# Redesigning a minibinder for a putative pterin-4-alpha-carbinolamine dehydratase

The target is a putative pterin-4-alpha-carbinolamine dehydratase from Actinomycetota.

Target sequence: MSTPEGWREEDDALVREFELASFPAAIAFVSCVAELAERENHHPDIDIRYRRVTVRWTTHSEGGVTERDREMASRTSACEPT

Starting minibinder: GDYYEFYEDDDGSAIIIVSDNWIIEGRKEDDNTILAVMYHKENPDSYFYVKITLDEDGEPYFRITPPDKQ

Backbone model:
């Protein structure tokens, strides 16, 4: 199976929720993901609810999840503070 | 550093949030909704649409979407 650890496949996207220590930490996490998206020219959907951030990766031109989405999901997880 | 400001001017209520490399900037559309853009400080062509709503506890809820569905 190729789904990155902690992610689930839902409606042709990879989805994961991250709970951060605070709202500023949630914004910092999202900023990290935004930098990744900019560098790779591939962009996720992101929802922030207070300290909980939900990230969704998919490739619309391919109609679903690709290997690129799996790579981006793994790198998204690396934005989470230790 | 990081900071935010909520203020009112002649065009209505507005918000600005500044992170290290990104700015979120938007205006109130109705009592519970702000429409904003999140853009890179060094490259404004790198941006996301942001919809900010208040949840049931009065905390901000952000939905961030890219300008293209790629």
């Amino acid at each position: 199976m190729s789904t990155p650890e902690g992610w689930r496949e839902e409606d042709d996207a990879l989805v994961r929720e991250f709970e951060l220590a605070s709202f500023p930490a949630a914004i910092a996490f999202v900023s990290c993901v935004a930098e990744l998206a900019e560098r790779e020219n591939h962009h996720p959907d992101i929802d922030i609810r207070y300290r909980r951030v939900t990230v969704r990766w998919t490739t619309h031109s391919e109609g679903g999840v690709t290997e690129r989405d799996r790579e981006m999901a793994s790198r998204t997880s690396a934005c989470e503070p230790t | 550093g990081d900071y935010y400001e909520f203020y009112e001017d002649d065009d209505g209520s507005a918000i600005i949030i500044v992170s290290d490399n990104w700015i979120i900037e938007g205006r109130k559309e109705d009592d519970n909704t702000i429409l904003a853009v999140m853009y890179h400080k060094e490259n404004p062509d790198s941006y996301f649409y942001v919809k900010i709503t208040l949840d049931e506890d009065g905390e901000p809820y952000f939905r961030i979407t890219p300008p293209d569905k790629q």

All structures here are computer models, and their effects on binding are predicted rather than measured.

## Design 1: F48W, Q70N

The F48W/Q70N mutant is predicted to bind more avidly than the starting design. On the binder's fourth strand, Phe48 touches the target's Ala34 and His43; the larger tryptophan also reaches Ala37, Pro44 and Ile46. At the binder's tip, Asn70 hydrogen-bonds to the target's His43 backbone, whereas Gln70 has no steady partner. Either change could help, and this becomes the current lead.

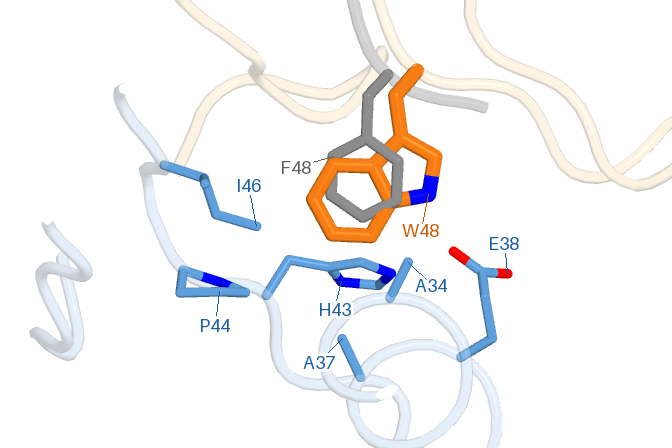
F48W, with the old side chain gray, the new one orange, and target residues including Ala34, His43 and Ile46 blue. Dashes in these pictures mark polar contacts in a single prediction; the text follows the consensus of the predictions, so the two can differ.

## Design 2: W48Y, N70Q

Relative to the current lead, W48Y with N70Q is expected to bind far worse. No reliable binding pose emerges. Only Tyr48 distinguishes this binder from the starting one, which suggests its hydroxyl is poorly accommodated where phenylalanine fits. Both changes are dropped.

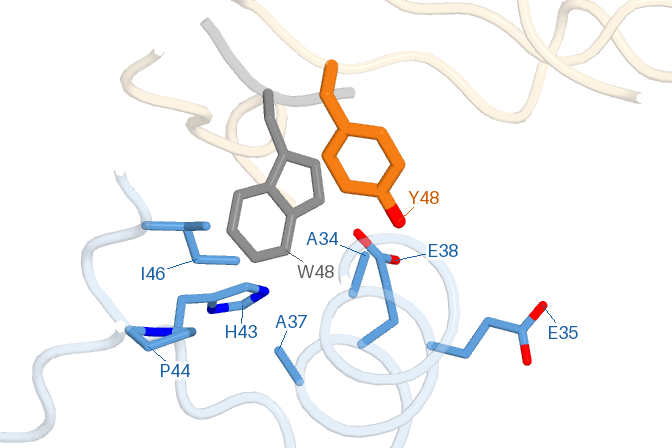
W48Y beside the target's Ala34, Ala37 and His43.

## Design 3: Y4E, I64G

With Y4E and I64G, the binder is predicted to bind much less avidly, and the model cannot place it confidently. The binder's Tyr4 has no steady contact to lose, but Ile64, on the fifth strand, pairs backbones with the target's Ile46 and packs against Ile46 and Ile48. Glycine removes that side chain and tends to destabilize strands, making it the likelier cause. The current lead stands.

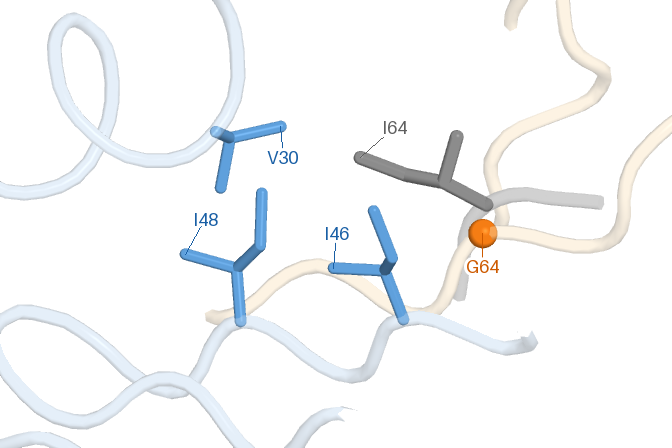
I64G near the target's Val30, Ile46 and Ile48.

## Design 4: Y4E, Y61N

For Y4E with Y61N, predicted affinity is about level with the current lead. The binder's Glu4 now touches the target's Phe23. Asn61 keeps the tyrosine's contact with the target's Arg49 but gives up its hydrogen bond to Asp47. Neither change is kept, though the tolerance of Glu4 further implicates glycine in design 3.

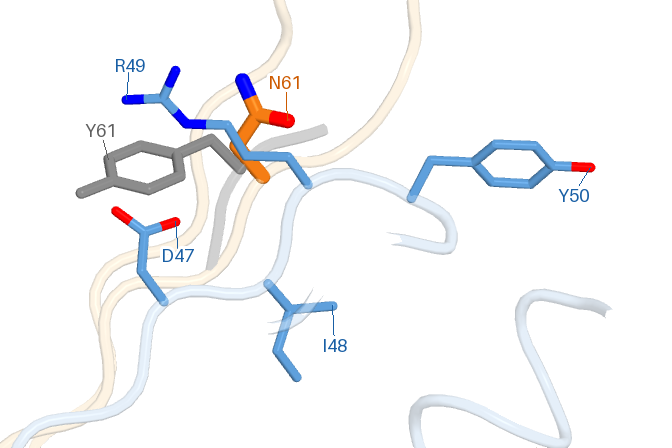
Y61N beside the target's Asp47 and Arg49.

## Design 5: N21K, R63W

The expected consequence of N21K and R63W is weaker binding. The binder's Asn21 hydrogen-bonds to the target's Glu35, which lysine only grazes despite its opposite charge. Trp63 lies against the target's Asp47 but cannot replace the arginine's salt bridge. Either polar loss could matter, and both changes are discarded.

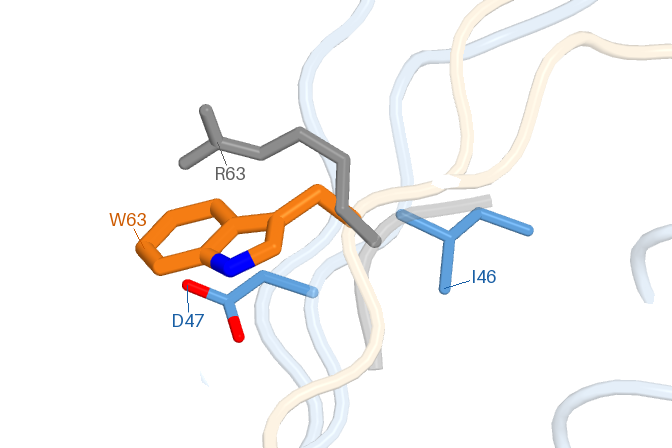
R63W beside the target's Ile46 and Asp47.

## Design 6: E56K, I64W

The E56K/I64W mutant is predicted to bind less avidly than the current lead, which stays. Binder position 56 makes no steady contact either way. Trp64 retains the isoleucine's contacts and adds the target's Ile27 and Val30, but the binder's Met38 loses Val30 and Trp48 loses Pro44. The bulky ring may crowd its neighbors.

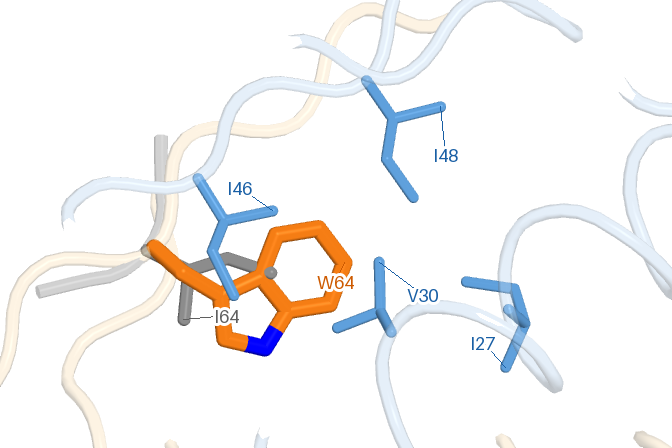
I64W among the target's Ile27, Val30, Ile46 and Ile48.

## Design 7: V18L, W48F

V18L with W48F is expected to bind about as well as the current lead. On the binder's first strand, Leu18 reaches the target's Ile27, which valine does not, while Phe48 surrenders the target's Ala37, Pro44 and Ile46. Gain and loss may cancel. Neither change is adopted.

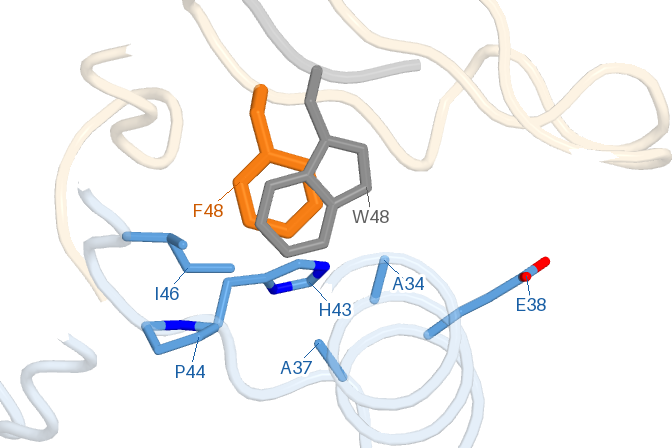
W48F near the target's Ala34, Ala37, Pro44 and Ile46.

## Design 8: F62Y, N70M

With F62Y and N70M, modelled binding weakens. The binder's Tyr62 keeps the phenylalanine's contacts with the target's Phe23 and Ile48, but brings a hydroxyl to these nonpolar partners. Met70 loses the asparagine's hold on the target's His43. Either could be costly, and the current lead remains.

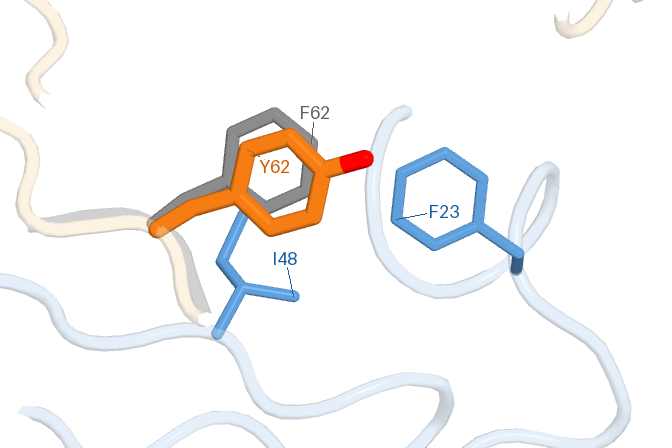
F62Y against the target's Phe23 and Ile48.

## Design 9: N21F, S46N

Predicted affinity declines with N21F and S46N. Both binder loop positions lose hydrogen bonds to acids on the target's helix: Phe21 abandons Glu35 and just brushes Ser31, while Asn46 touches Glu38 without the serine's bond. These losses plausibly explain the decline, and neither change survives.

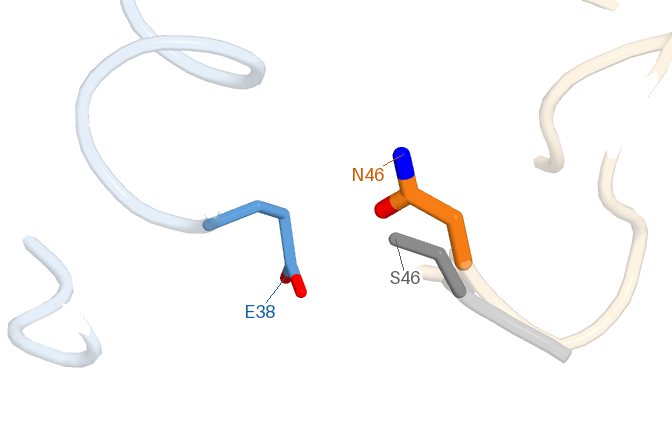
S46N beside the target's Glu38.

## Design 10: Y4E, E59K, F62L

Y4E, E59K and F62L together are expected to strengthen binding. The binder's Glu4 again meets the target's Phe23, and Lys59 settles against Tyr50. Leu62 preserves the phenylalanine's packing on the target's Phe23 and Ile48 and its backbone bond to Ile48. The binder's Pro60 also gains Phe23 and Tyr50, so the smaller leucine may let this strand sit closer. Credit cannot be divided, and all three enter the current lead.

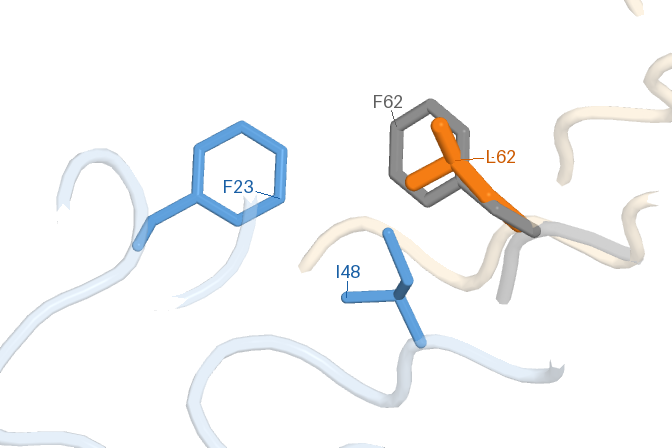
F62L against the target's Phe23 and Ile48.

## Design 11: Y61D, P66L

The Y61D/P66L mutant is predicted to bind far less avidly than the current lead. The binder's Asp61 still touches the target's Arg49 but loses Asp47, whose like charge may repel it. Proline at binder position 66 contacts the target's His43, Pro44 and Asp45; leucine retains only His43. Both changes are dropped.

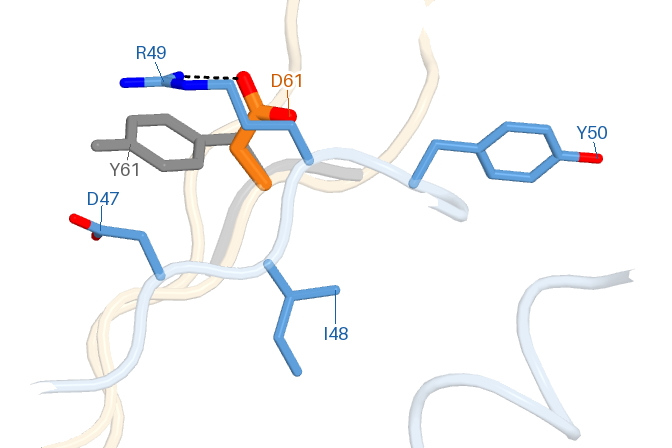
Y61D beside the target's Asp47 and Arg49.

## Design 12: W48F, L62F

Relative to the current lead, W48F with L62F is expected to bind much worse. The binder's Trp48 by now donates a hydrogen bond to the target's Glu38; phenylalanine cannot, and also loses Ala37 and Pro44. Phe62 matches the leucine's contacts, but the binder's Pro60 comes away from the target's Tyr50. Both ends of the interface appear to loosen, and neither reversion is kept.

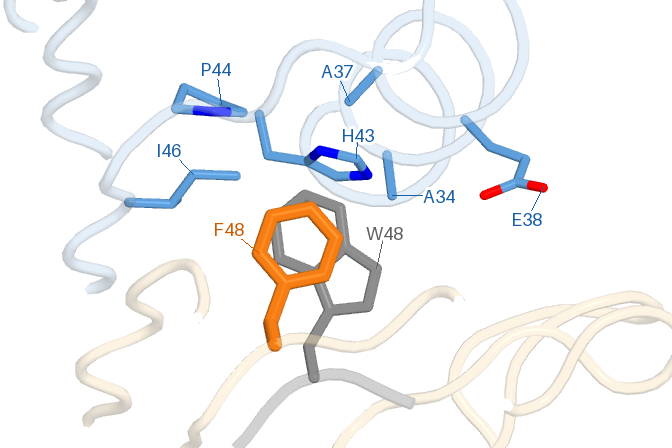
W48F near the target's Ala37, Glu38 and Pro44.

## Design 13: Y61N, P66N

With Y61N and P66N, the binder is predicted to bind more avidly. Both positions shed contacts, Asn61 keeping only the target's Arg49 and Asn66 only His43. Farther along, however, the binder's Lys69 gains backbone hydrogen bonds with the target's His43, and Asn70 bonds to Asp45. Since Y61N shows no net benefit in design 4, removing the rigid proline may be what lets the tail settle. This becomes the current lead.

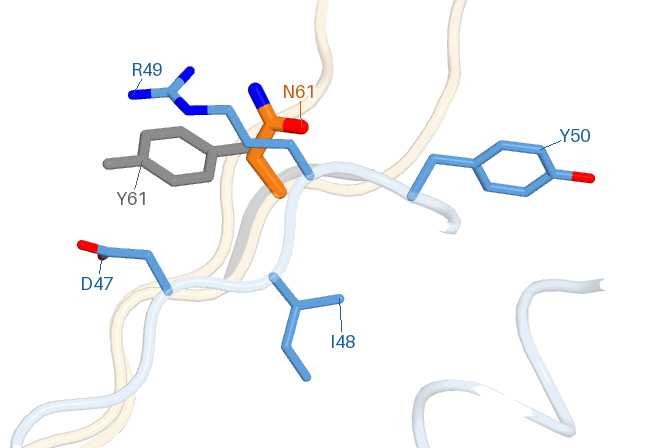
Y61N alongside the target's Asp47, Arg49 and Tyr50.

## Design 14: W48F, N61Y, N70Q

Predicted affinity falls sharply with W48F, N61Y and N70Q. The binder's Tyr61 regains its hydrogen bond to the target's Asp47, and Gln70 keeps the asparagine's bonds to Asp45 and His60, though not its contact with His43. Phe48 again loses the target's Ala37, Glu38 and Pro44, a plausible main cost. The current lead is unchanged.

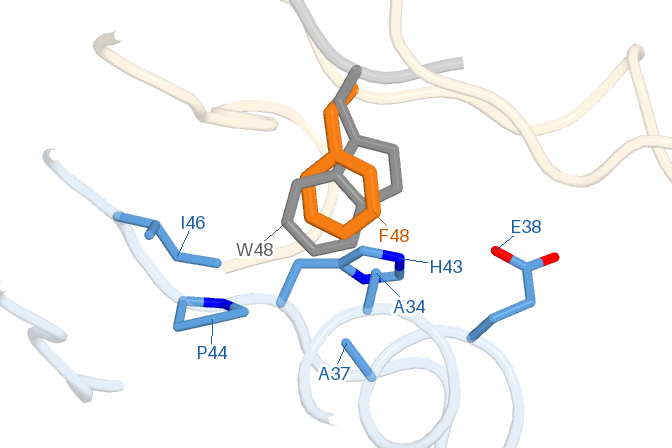
W48F with the target's Ala34, Glu38 and His43.

## Design 15: K59E, N66P

Weaker binding is the expected result of K59E and N66P. Glu59 still touches the target's Tyr50 and Pro66 still touches His43, but the binder's Lys69 loses its hold on His43. This fits the idea that proline restricts the tail, although the charge reversal may contribute. Both are set aside.

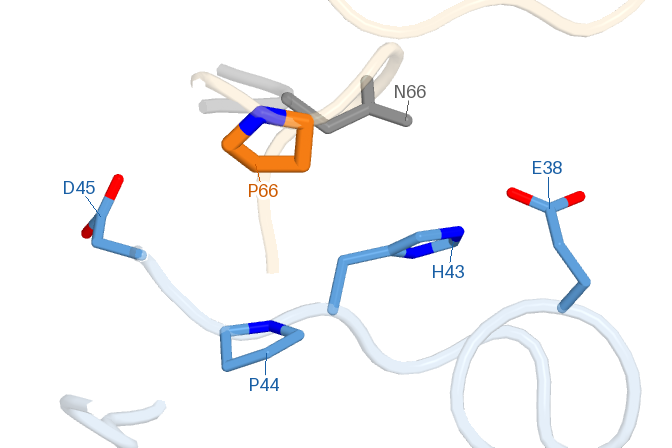
N66P near the target's His43, Pro44 and Asp45.

## Design 16: W48F, N61E

The W48F/N61E mutant is predicted to bind much less avidly than the current lead, which stays. The binder's Glu61 forms a salt bridge with the target's Arg49, while Phe48 forfeits Ala37, Pro44 and the bond to Glu38. The new charge pair apparently cannot compensate, and the target's nearby Asp47 may make an acid unwelcome anyway.

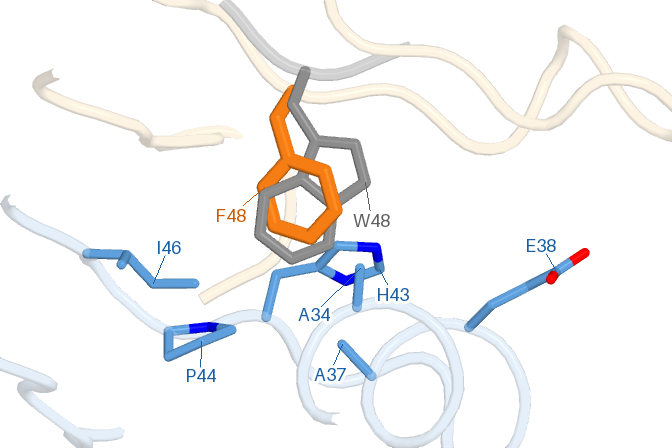
W48F beside the target's Ala37, Glu38 and Pro44.

## Design 17: D68I, K69R

Relative to the current lead, D68I with K69R is expected to bind better. In the binder's tail, Asp68 has no steady partner, whereas isoleucine rests on the target's His43. Arg69 trades the lysine's His43 contacts for a salt bridge with the target's Asp45 and a hydrogen bond to His60. The binder's Asn70 shifts to bond with the target's His42 and His43 backbone. Each tail residue seems to find a suitable partner, and both changes join the current lead.

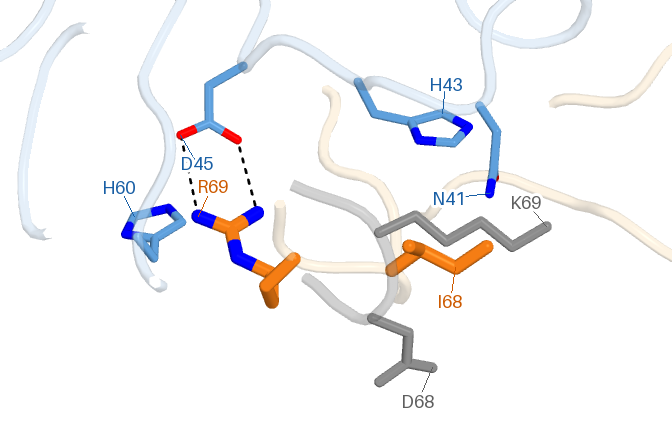
D68I and K69R among the target's Asn41, His43, Asp45 and His60.

## Design 18: W22F, I68R

With W22F and I68R, modelled binding weakens. On the binder's second strand, Phe22 still lies along the target's helix but loses the tryptophan's hydrogen bond to Glu35 and contact with Glu38. Arg68 swaps the target's His43 for a salt bridge with Glu38, and the binder's Asn70 also leaves His43. The bridge seems insufficient compensation, and neither change is kept.

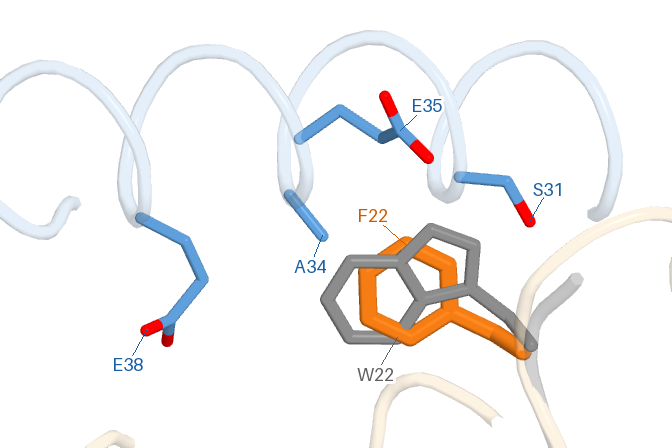
W22F along the target's Ser31, Ala34, Glu35 and Glu38.

## Design 19: L62I, I64M

Predicted affinity drops steeply with L62I and I64M. The binder's Ile62 makes the same contacts as leucine. Met64 keeps its backbone bond but packs on the target's Val30 instead of Ile46 and Ile48. Side-chain shape may matter here, though contacts alone do not fully explain so large a drop. Both changes are rejected.

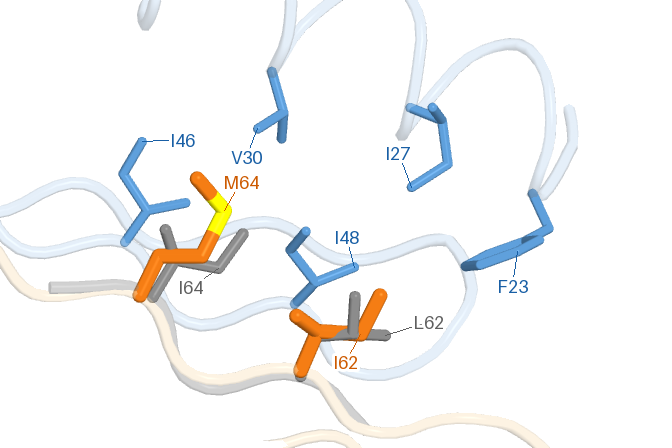
L62I and I64M among the target's Phe23, Val30, Ile46 and Ile48.

## What the predictions favor

Design 17 is the best overall and is predicted to bind far better than the starting binder. It carries Y4E, F48W, E59K, Y61N, F62L, P66N, D68I, K69R and Q70N.

Final sequence: GDYEEFYEDDDGSAIIIVSDNWIIEGRKEDDNTILAVMYHKENPDSYWYVKITLDEDGKPNLRITNPIRN

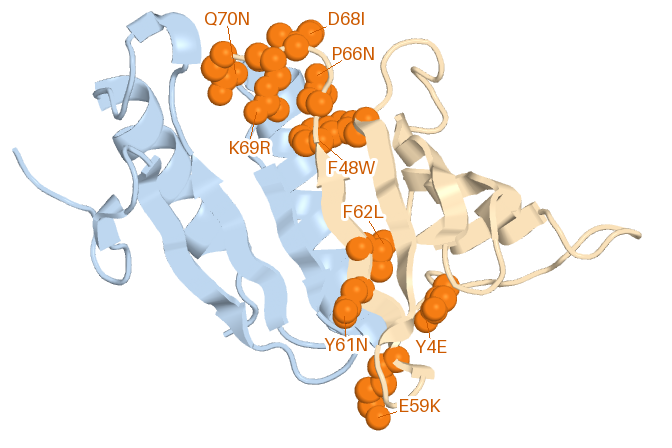
The final complex, with the target pale blue, the binder pale orange and changed side chains as orange spheres.

The predictions favor a binder strand that pairs backbones with the target's Ile46, Ile48 and Tyr50. Binder Leu62 and Ile64 supply nonpolar packing, and Arg63 meets the target's Asp47. Along the target's helix, binder Trp22 and Trp48 combine broad packing with hydrogen bonds to Glu35 and Glu38, supported by Ser46. The favored tail has asparagine at 66, isoleucine at 68 against the target's His43, arginine at 69 for Asp45, and a hydrogen-bonding asparagine at 70.

Binder choices to avoid include tyrosine at 48, glycine, tryptophan or methionine at 64, and acids at 61. Phenylalanine at 48 holds level only alongside Leu18, in an early design. Because changes come in groups, most of these preferences remain inferences.